Student: The target is a DUF1877 domain-containing protein from Amycolatopsis.
Target sequence: MGMCGAYLRVTPEELRELIEEPERYWTYAEKADGTERAMDIDKAWNALWFLAKRAGFEVDFVLGGTLLGEADSDGPPRYFIADQVRTVSAEMARTGFDRLLEGVELSELEAEGIYPSIWDEPDALDYVRGHYNELVTFFAEAAKAGEPVVTIIT
Starting binder sequence: RRRFRFYRRYFYKYSFKSIKRRFEKYYERFKDFPGVKEVFDYYMKKLEKFDDYDEPSEEENEEIYDLFEEFERFLIKIFLKYYLLNRLV

Computed backbone of the complex, before any changes:
Amino acid sequence: MGMCGAYLRVTPEELRELIEEPERYWTYAEKADGTERAMDIDKAWNALWFLAKRAGFEVDFVLGGTLLGEADSDGPPRYFIADQVRTVSAEMARTGFDRLLEGVELSELEAEGIYPSIWDEPDALDYVRGHYNELVTFFAEAAKAGEPVVTIIT
Amino acid sequence: RRRFRFYRRYFYKYSFKSIKRRFEKYYERFKDFPGVKEVFDYYMKKLEKFDDYDEPSEEENEEIYDLFEEFERFLIKIFLKYYLLNRLV
């Protein structure tokens, strides 16, 4: 089983509870599973991280955010406050996937060793595109609701 | 959590030599992180039994895939640990 990126909308109250007791993340994630409050970008996170960094996103929506728990633990969750969620959503709204890819070749992803090792396959970019577009919708809904977002690579 | 069907669909197309090159490419990227050389050497030794084989069996391909995925998981965890430790904010 590979390492996947996951995102969870939380209320401000739920975020306060998670800051006090980060272990609750798993309970909240399980409760939200299969609903619009949770989504999974599968293994696309590394490629999206590379592309978004290159595109100059102010908020690193893949590996950014504030830690929930200790940094040296095994893949701790991280959160974005509502203002950061709105910033991400605004940046995504002006940055369609084709613009995110501008000036990037598949060979560059391969040379950078981007996880997973799929960048010599013709469908690899469509795989990433699909997950980015889902994430755009997710962040837009969270921003509209004024809600924080929690993310994890597990 | 969704199965990564895209990745698994393509893995069985690769020769053992190509898969070994993918191990080596990951190693070159991550070799400066603590413990990576030792873990890489461990996997290279486990893969030695497949050297000089023309075509691995289906069971052998599953073993090779599982070893490759274990290595990837180790590398990602160590990368994330050091990346997150260095952020502080």
């Amino acid at each position: 089983m590979g390492m996947c990126g996951a995102y969870l909308r939380v209320t401000p109250e739920e975020l306060r509870e998670l800051i006090e007791e980060p272990e609750r993340y798993w309970t909240y994630a399980e409760k939200a599973d299969g609903t619009e409050r949770a989504m999974d970008i599968d293994k696309a996170w590394n490629a999206l991280w590379f592309l978004a960094k290159r595109a100059g996103f102010e908020v690193d929506f893949v590996l950014g955010g504030t830690l929930l728990g200790e940094a040296d633990s095994d893949g701790p969750p991280r959160y974005f406050i509502a203002d950061q969620v709105r910033t991400v959503s605004a940046e995504m709204a002006r940055t369609g996937f084709d613009r995110l890819l501008e000036g990037v070749e598949l060979s560059e992803l391969e040379a950078e060793g981007i996880y997973p090792s799929i960048w010599d396959e013709p469908d690899a970019l469509d795989y990433v595109r699909g997950h980015y577009n889902e994430l755009v919708t997710f962040f837009a809904e969270a921003a509209k609701a004024g809600e924080p977002v929690v993310t994890i690579i597990t | 959590r969704r199965r990564f069907r895209f990745y698994r669909r393509y893995f069985y197309k690769y020769s053992f030599k190509s898969i070994k090159r993918r191990f080596e490419k990951y190693y070159e990227r991550f070799k400066d992180f603590p413990g990576v050389k030792e873990v890489f050497d461990y996997y290279m030794k486990k893969l030695e039994k497949f050297d000089d084989y023309d075509e691995p069996s289906e069971e052998e391909n599953e073993e090779i895939y599982d070893l490759f995925e274990e290595f990837e998981r180790f590398l990602i965890k160590i990368f994330l640990k050091y990346y997150l430790l260095n952020r502080l904010v």
All the structures and rankings discussed here are computed predictions, not laboratory measurements. The first round is R29V. R29 sits on the binder's helix 2, where it hydrogen-bonds to the backbone of the target's E112 and packs on the target's G113. What happens when valine replaces it?

Tutor: The mutation ranks better in the prediction, so V29 joins the parent sequence. V29 gives up the hydrogen bond but packs on both E112 and G113. A plausible reason is that a small nonpolar side chain suits this shallow contact without leaving a charge to satisfy.

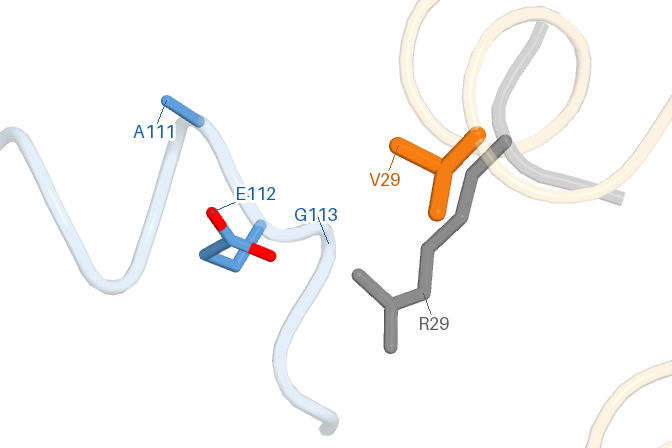
R29V in close-up, with the old side chain gray, the new one orange, and target residues A111, E112 and G113 blue. Dashes in these pictures mark polar contacts in a single prediction; the description keeps to bonds found in a majority of the models.

Student: Next is L85F, on helix 4. L85 only grazes the target's A71. Does a larger aromatic do more there?

Tutor: It scores level with the parent sequence, so L85 stays. F85 finds no lasting contact with the target, although the binder's F6 picks up packing on the target's A124. Extra nonpolar bulk probably brings little where the side chain has nothing steady to press against.

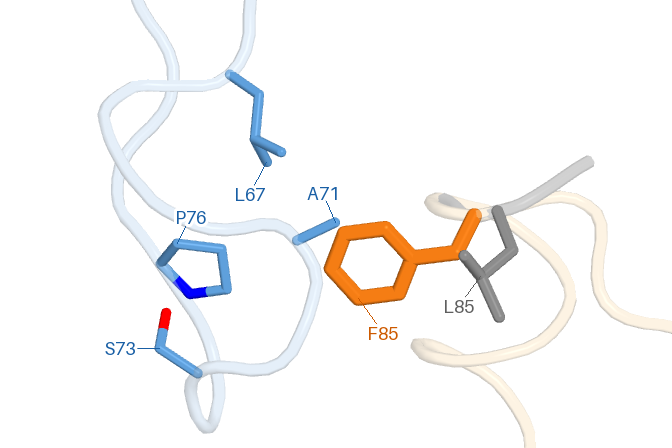
L85F in close-up, with target residues L67, A71, S73 and P76.

Student: The third round combines R3Y, R22Q and Y26F. R3, in a loop, packs on the target's D42. On helix 2, R22 hydrogen-bonds to the side chain and backbone of the target's S117 and forms a salt bridge with its D120, while Y26 hydrogen-bonds to the S117 backbone and packs on that residue. How does the trio fare?

Tutor: It is a far poorer predicted binder, and all three mutations are dropped. Y3 still packs on D42, but Q22 has no steady contact with the target, and F26 keeps only a faint touch on S117. Glutamine has no charge to pair with D120, and phenylalanine lacks tyrosine's hydroxyl, so lost polar contacts around S117 are a likely cause. The round can't say which mutation matters most.

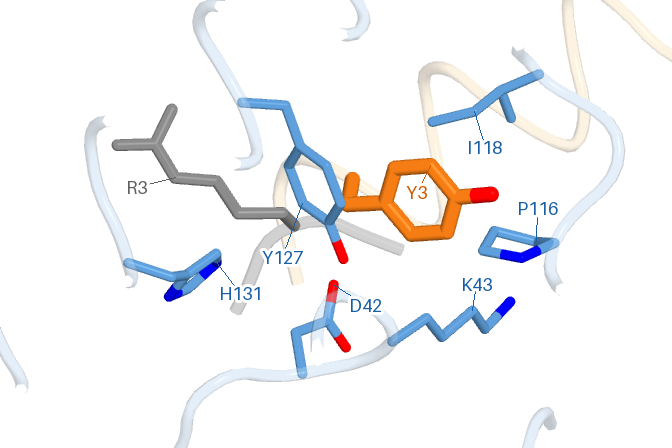
R3Y in close-up, with target residues D42, K43, P116, I118, Y127 and H131.

Student: Now F30I, F68N and Y83E together. F30, on helix 2, lightly touches the target's G113. On helix 4, F68 packs on S117, while Y83 packs on the target's W49 and L63 and hydrogen-bonds to its D60. What does the prediction say?

Tutor: This set comes out far behind, and none of it is kept. I30 and N68 have no steady contact with the target. E83 gains a salt bridge with the target's R78 but loses its packing on W49 and L63, and the whole binder shifts position. One new ion pair probably can't repay that much lost nonpolar contact, though the blame can't be divided among the three.

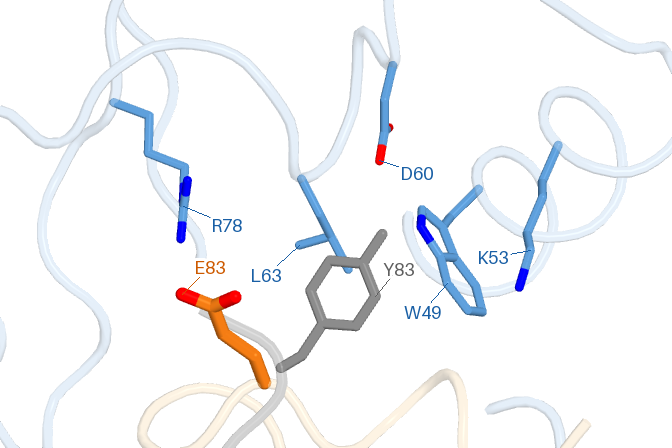
Y83E in close-up, with target residues W49, K53, D60, L63 and R78.

Student: Round five is L84Y alone. L84 is on helix 4 and packs on the target's L67 and P76. Does tyrosine fit there?

Tutor: It comes out ahead in the prediction, and Y84 enters the parent sequence. Y84 packs on L63, L67, A71, P76 and R78, and it hydrogen-bonds to R78 and to the backbone of L63. Tyrosine offers both an aromatic ring and a hydroxyl, which seems to suit a patch that mixes nonpolar and polar groups. The gain comes even though Y83 loses its hydrogen bond to D60.

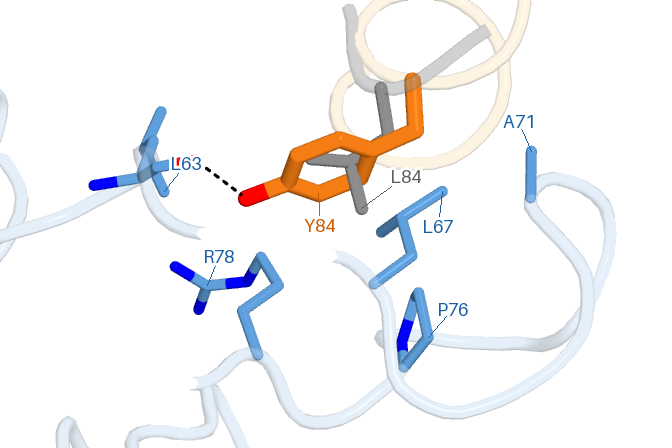
L84Y in close-up, with target residues L63, L67, A71, P76 and R78.

Student: Then Y10F, Y12S and S57D. Y10, on helix 1, packs on the target's E121 and D123 and hydrogen-bonds to D123. Y12 and S57 lie in loops and have no steady contact with the target. What is the result?

Tutor: The trio scores above the parent sequence, and all three mutations carry forward. F10 loses the hydrogen bond but now packs on I118 and Y127 as well as E121 and D123. S12 just brushes E121, and D57 touches nothing on the target. F10's wider nonpolar contact is a reasonable explanation, but no round tests it apart from the other two.

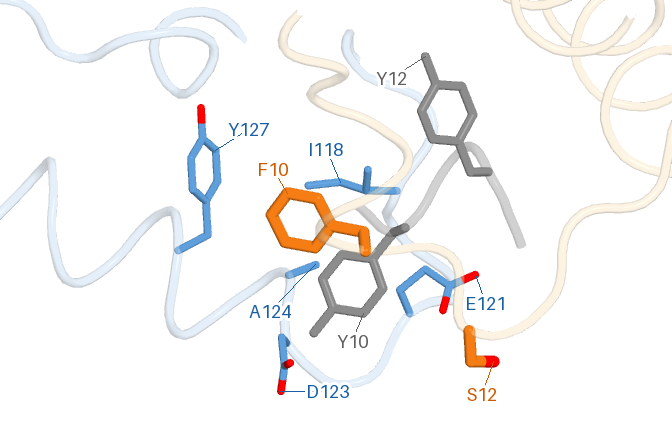
Y10F and Y12S in close-up, with target residues I118, E121, D123, A124 and Y127.

Student: Position 10 returns in F10H, alongside E69R and K81E on helix 4. F10 has the contacts just described, E69 hydrogen-bonds to the backbone of the target's M1, and K81 barely reaches A71. Is histidine a good replacement?

Tutor: This combination is computed to be strongly unfavorable, so the parent sequence is unchanged. H10 keeps I118 and E121 but loses D123 and Y127. R69 packs on M1 without the hydrogen bond, E81 has no steady contact, and the pose moves. Histidine is more polar than phenylalanine and may suit the nonpolar part of this site less well, but the three effects can't be separated.

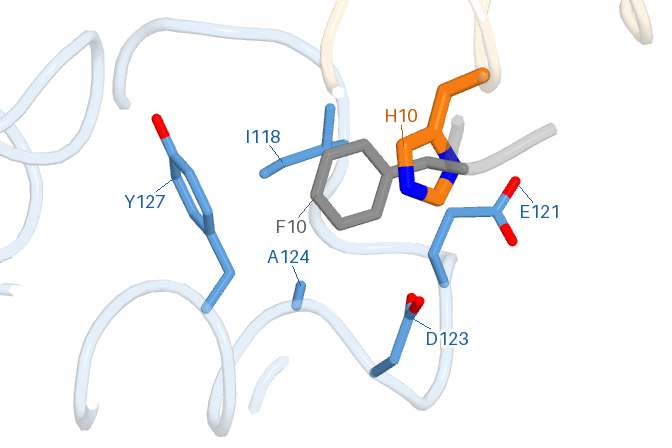
F10H in close-up, with target residues I118, E121, D123, A124 and Y127.

Student: F30Y is next, on its own. F30 has only that light touch on G113. Does a hydroxyl change anything?

Tutor: Hardly: it ranks about even with the parent sequence, and F30 remains. Y30 makes the same light touch. The added hydroxyl finds no partner on the target, which fits the flat result.

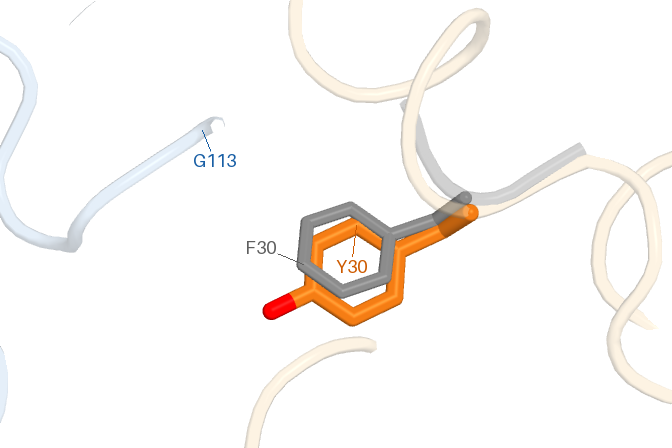
F30Y in close-up, with target residue G113.

Student: E60I changes a helix 4 residue that has no steady contact with the target. Can such a position matter?

Tutor: Here it does, since I60 ranks worse and E60 is retained. I60 doesn't touch the target either. The salt bridge between the binder's K25 and the target's E110 disappears, but the contacts alone don't give a convincing explanation.

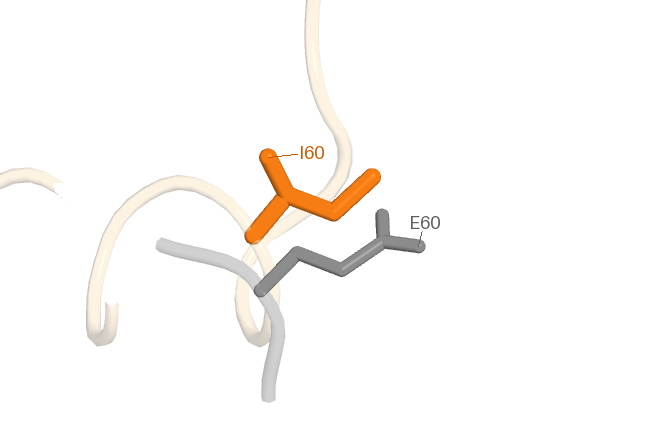
E60I in close-up, where no target residue is close enough to be drawn.

Student: R2K swaps one positive charge for another in a loop, again with no steady target contact. What follows?

Tutor: There is no real change in the ranking, and R2 stays. K2 makes no steady contact, as expected when charge is preserved away from the interface. The K25–E110 salt bridge is lost here too, so that loss alone doesn't account for the E60I result.

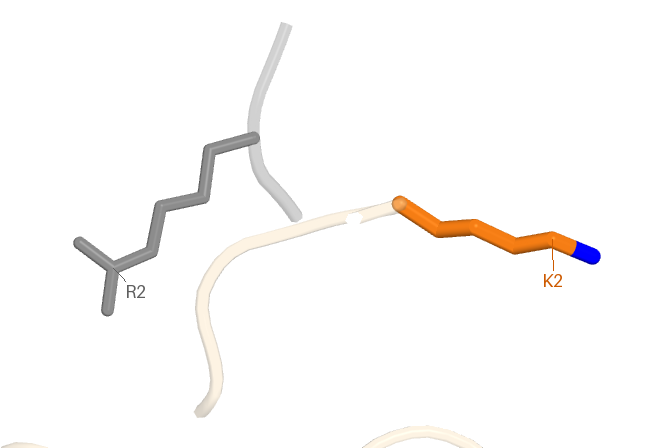
R2K in close-up, with the old binder laid onto the new pose and no target residue close enough to be drawn.

Student: K13I removes a loop charge. In the current parent sequence, K13 has no steady target contact. Does the swap help or hurt?

Tutor: Neither, as the two score about the same, and K13 is kept. I13 also stays clear of the target. Y84 loses its packing on P76, with no clear effect on the ranking.

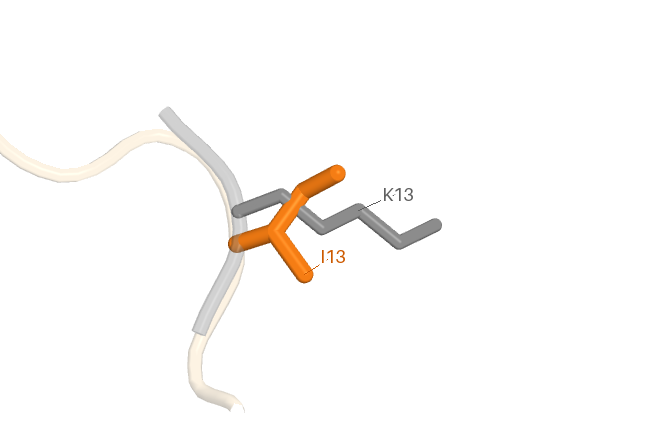
K13I in close-up, where no target residue is close enough to be drawn.

Student: F68G tests position 68 by itself. F68 packs on S117 from helix 4. What if the side chain is removed?

Tutor: The prediction falls far below the parent sequence, so F68 stays. G68 has no steady contact with the target. Nearby, F6 loses K43 and P116, and Y7 loses its hydrogen bond to the S117 backbone. A new salt bridge from R9 to D123 doesn't compensate. Losing a large aromatic side chain probably weakens the packing here.

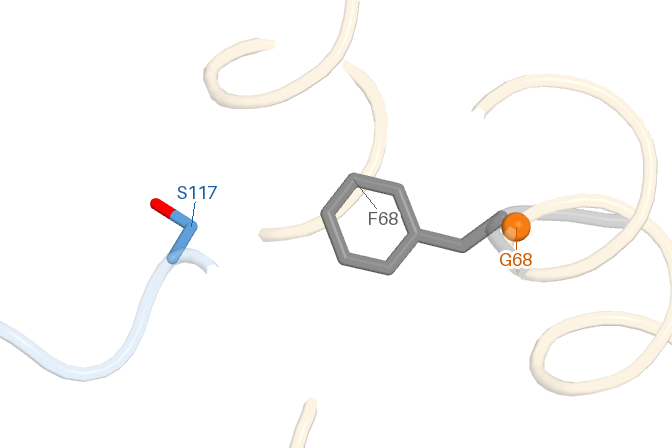
F68G in close-up, with target residue S117.

Student: Now R22K, E69I and Y84M together. R22 hydrogen-bonds to S117 and its backbone, and forms salt bridges with D120 and E121. E69 hydrogen-bonds to the M1 backbone, and Y84 has the broad contacts described earlier. How do the replacements compare?

Tutor: They are a poorer predicted binder as a group, and all three are set aside. K22 keeps the S117 contacts and the D120 salt bridge, and it gains one with E110 but loses E121. I69 barely meets M1. M84 packs only on L63 and R78, with no hydrogen bonds. Methionine lacks tyrosine's ring and hydroxyl, which may contribute, but the round doesn't isolate it.

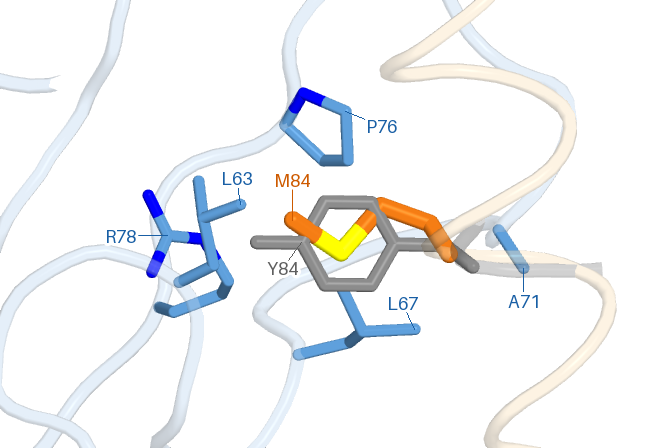
Y84M in close-up, with target residues L63, L67, A71, P76 and R78.

Student: F6E puts a negative charge on helix 1. F6 packs on the target's K43, P116, I118 and Y127. Could glutamate pair with K43?

Tutor: No such pairing appears. The mutation ranks worse, and F6 is retained. E6 has no steady contact with the target, and Y7 also loses its contacts with S117. A charged side chain is likely a poor substitute for an aromatic one beside P116, I118 and Y127.

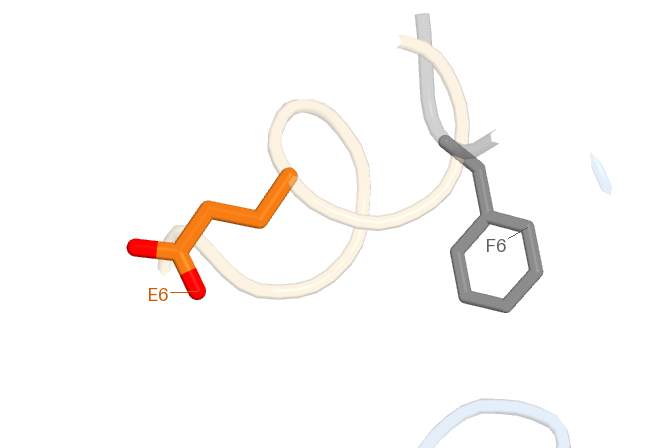
F6E in close-up, with the old binder laid onto the new pose and no target residue close enough to be drawn.

Student: And I76M, on helix 4? I76 packs on the target's M3, W45 and Y115.

Tutor: It is computed to be neither better nor worse, so I76 stays. M76 packs on the same three residues. Both side chains are nonpolar and of similar size, which fits the even result.

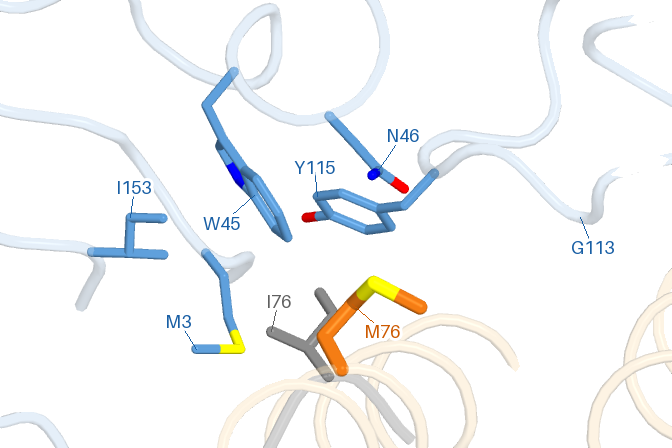
I76M in close-up, with target residues M3, W45, N46, G113, Y115 and I153.

Student: So which design is best overall?

Tutor: It is the parent sequence from the Y10F, Y12S and S57D round, which also carries R29V and L84Y. It ranks far better than the starting design in the prediction.
Final binder sequence: RRRFRFYRRFFSKYSFKSIKRRFEKYYEVFKDFPGVKEVFDYYMKKLEKFDDYDEPDEEENEEIYDLFEEFERFLIKIFLKYYYLNRLV

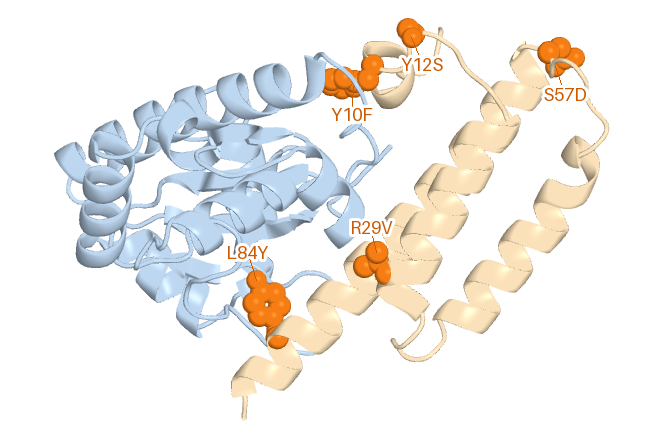
The whole final complex, with the target pale blue, the binder pale orange, and the side chains that differ from the start shown as orange spheres.

Student: What does this target want from a binder?

Tutor: The predictions favor aromatic side chains at positions 6 and 68, where single mutations to glutamate and glycine rank worse. They favor tyrosine at 84, where it beats leucine, and a nonpolar residue at 76, where isoleucine and methionine score alike. At 29, small, nonpolar valine is preferred to arginine.

Other lessons are less certain because mutations came together. Phenylalanine at 10 looks suitable beside I118 and Y127. A positive charge at 22 seems useful near D120 and E121, and tyrosine at 26 and 83 seems worth keeping, as does glutamate at 69 for its hydrogen bond to M1.

What to avoid is putting charge in the nonpolar patch around position 6, or trimming the aromatic at 68. Bulk or a hydroxyl with no target partner, as at 85 and 30, brings no predicted gain. Nor is a position free to change just because it lies off the interface: E60I ranks worse for reasons the contacts don't show.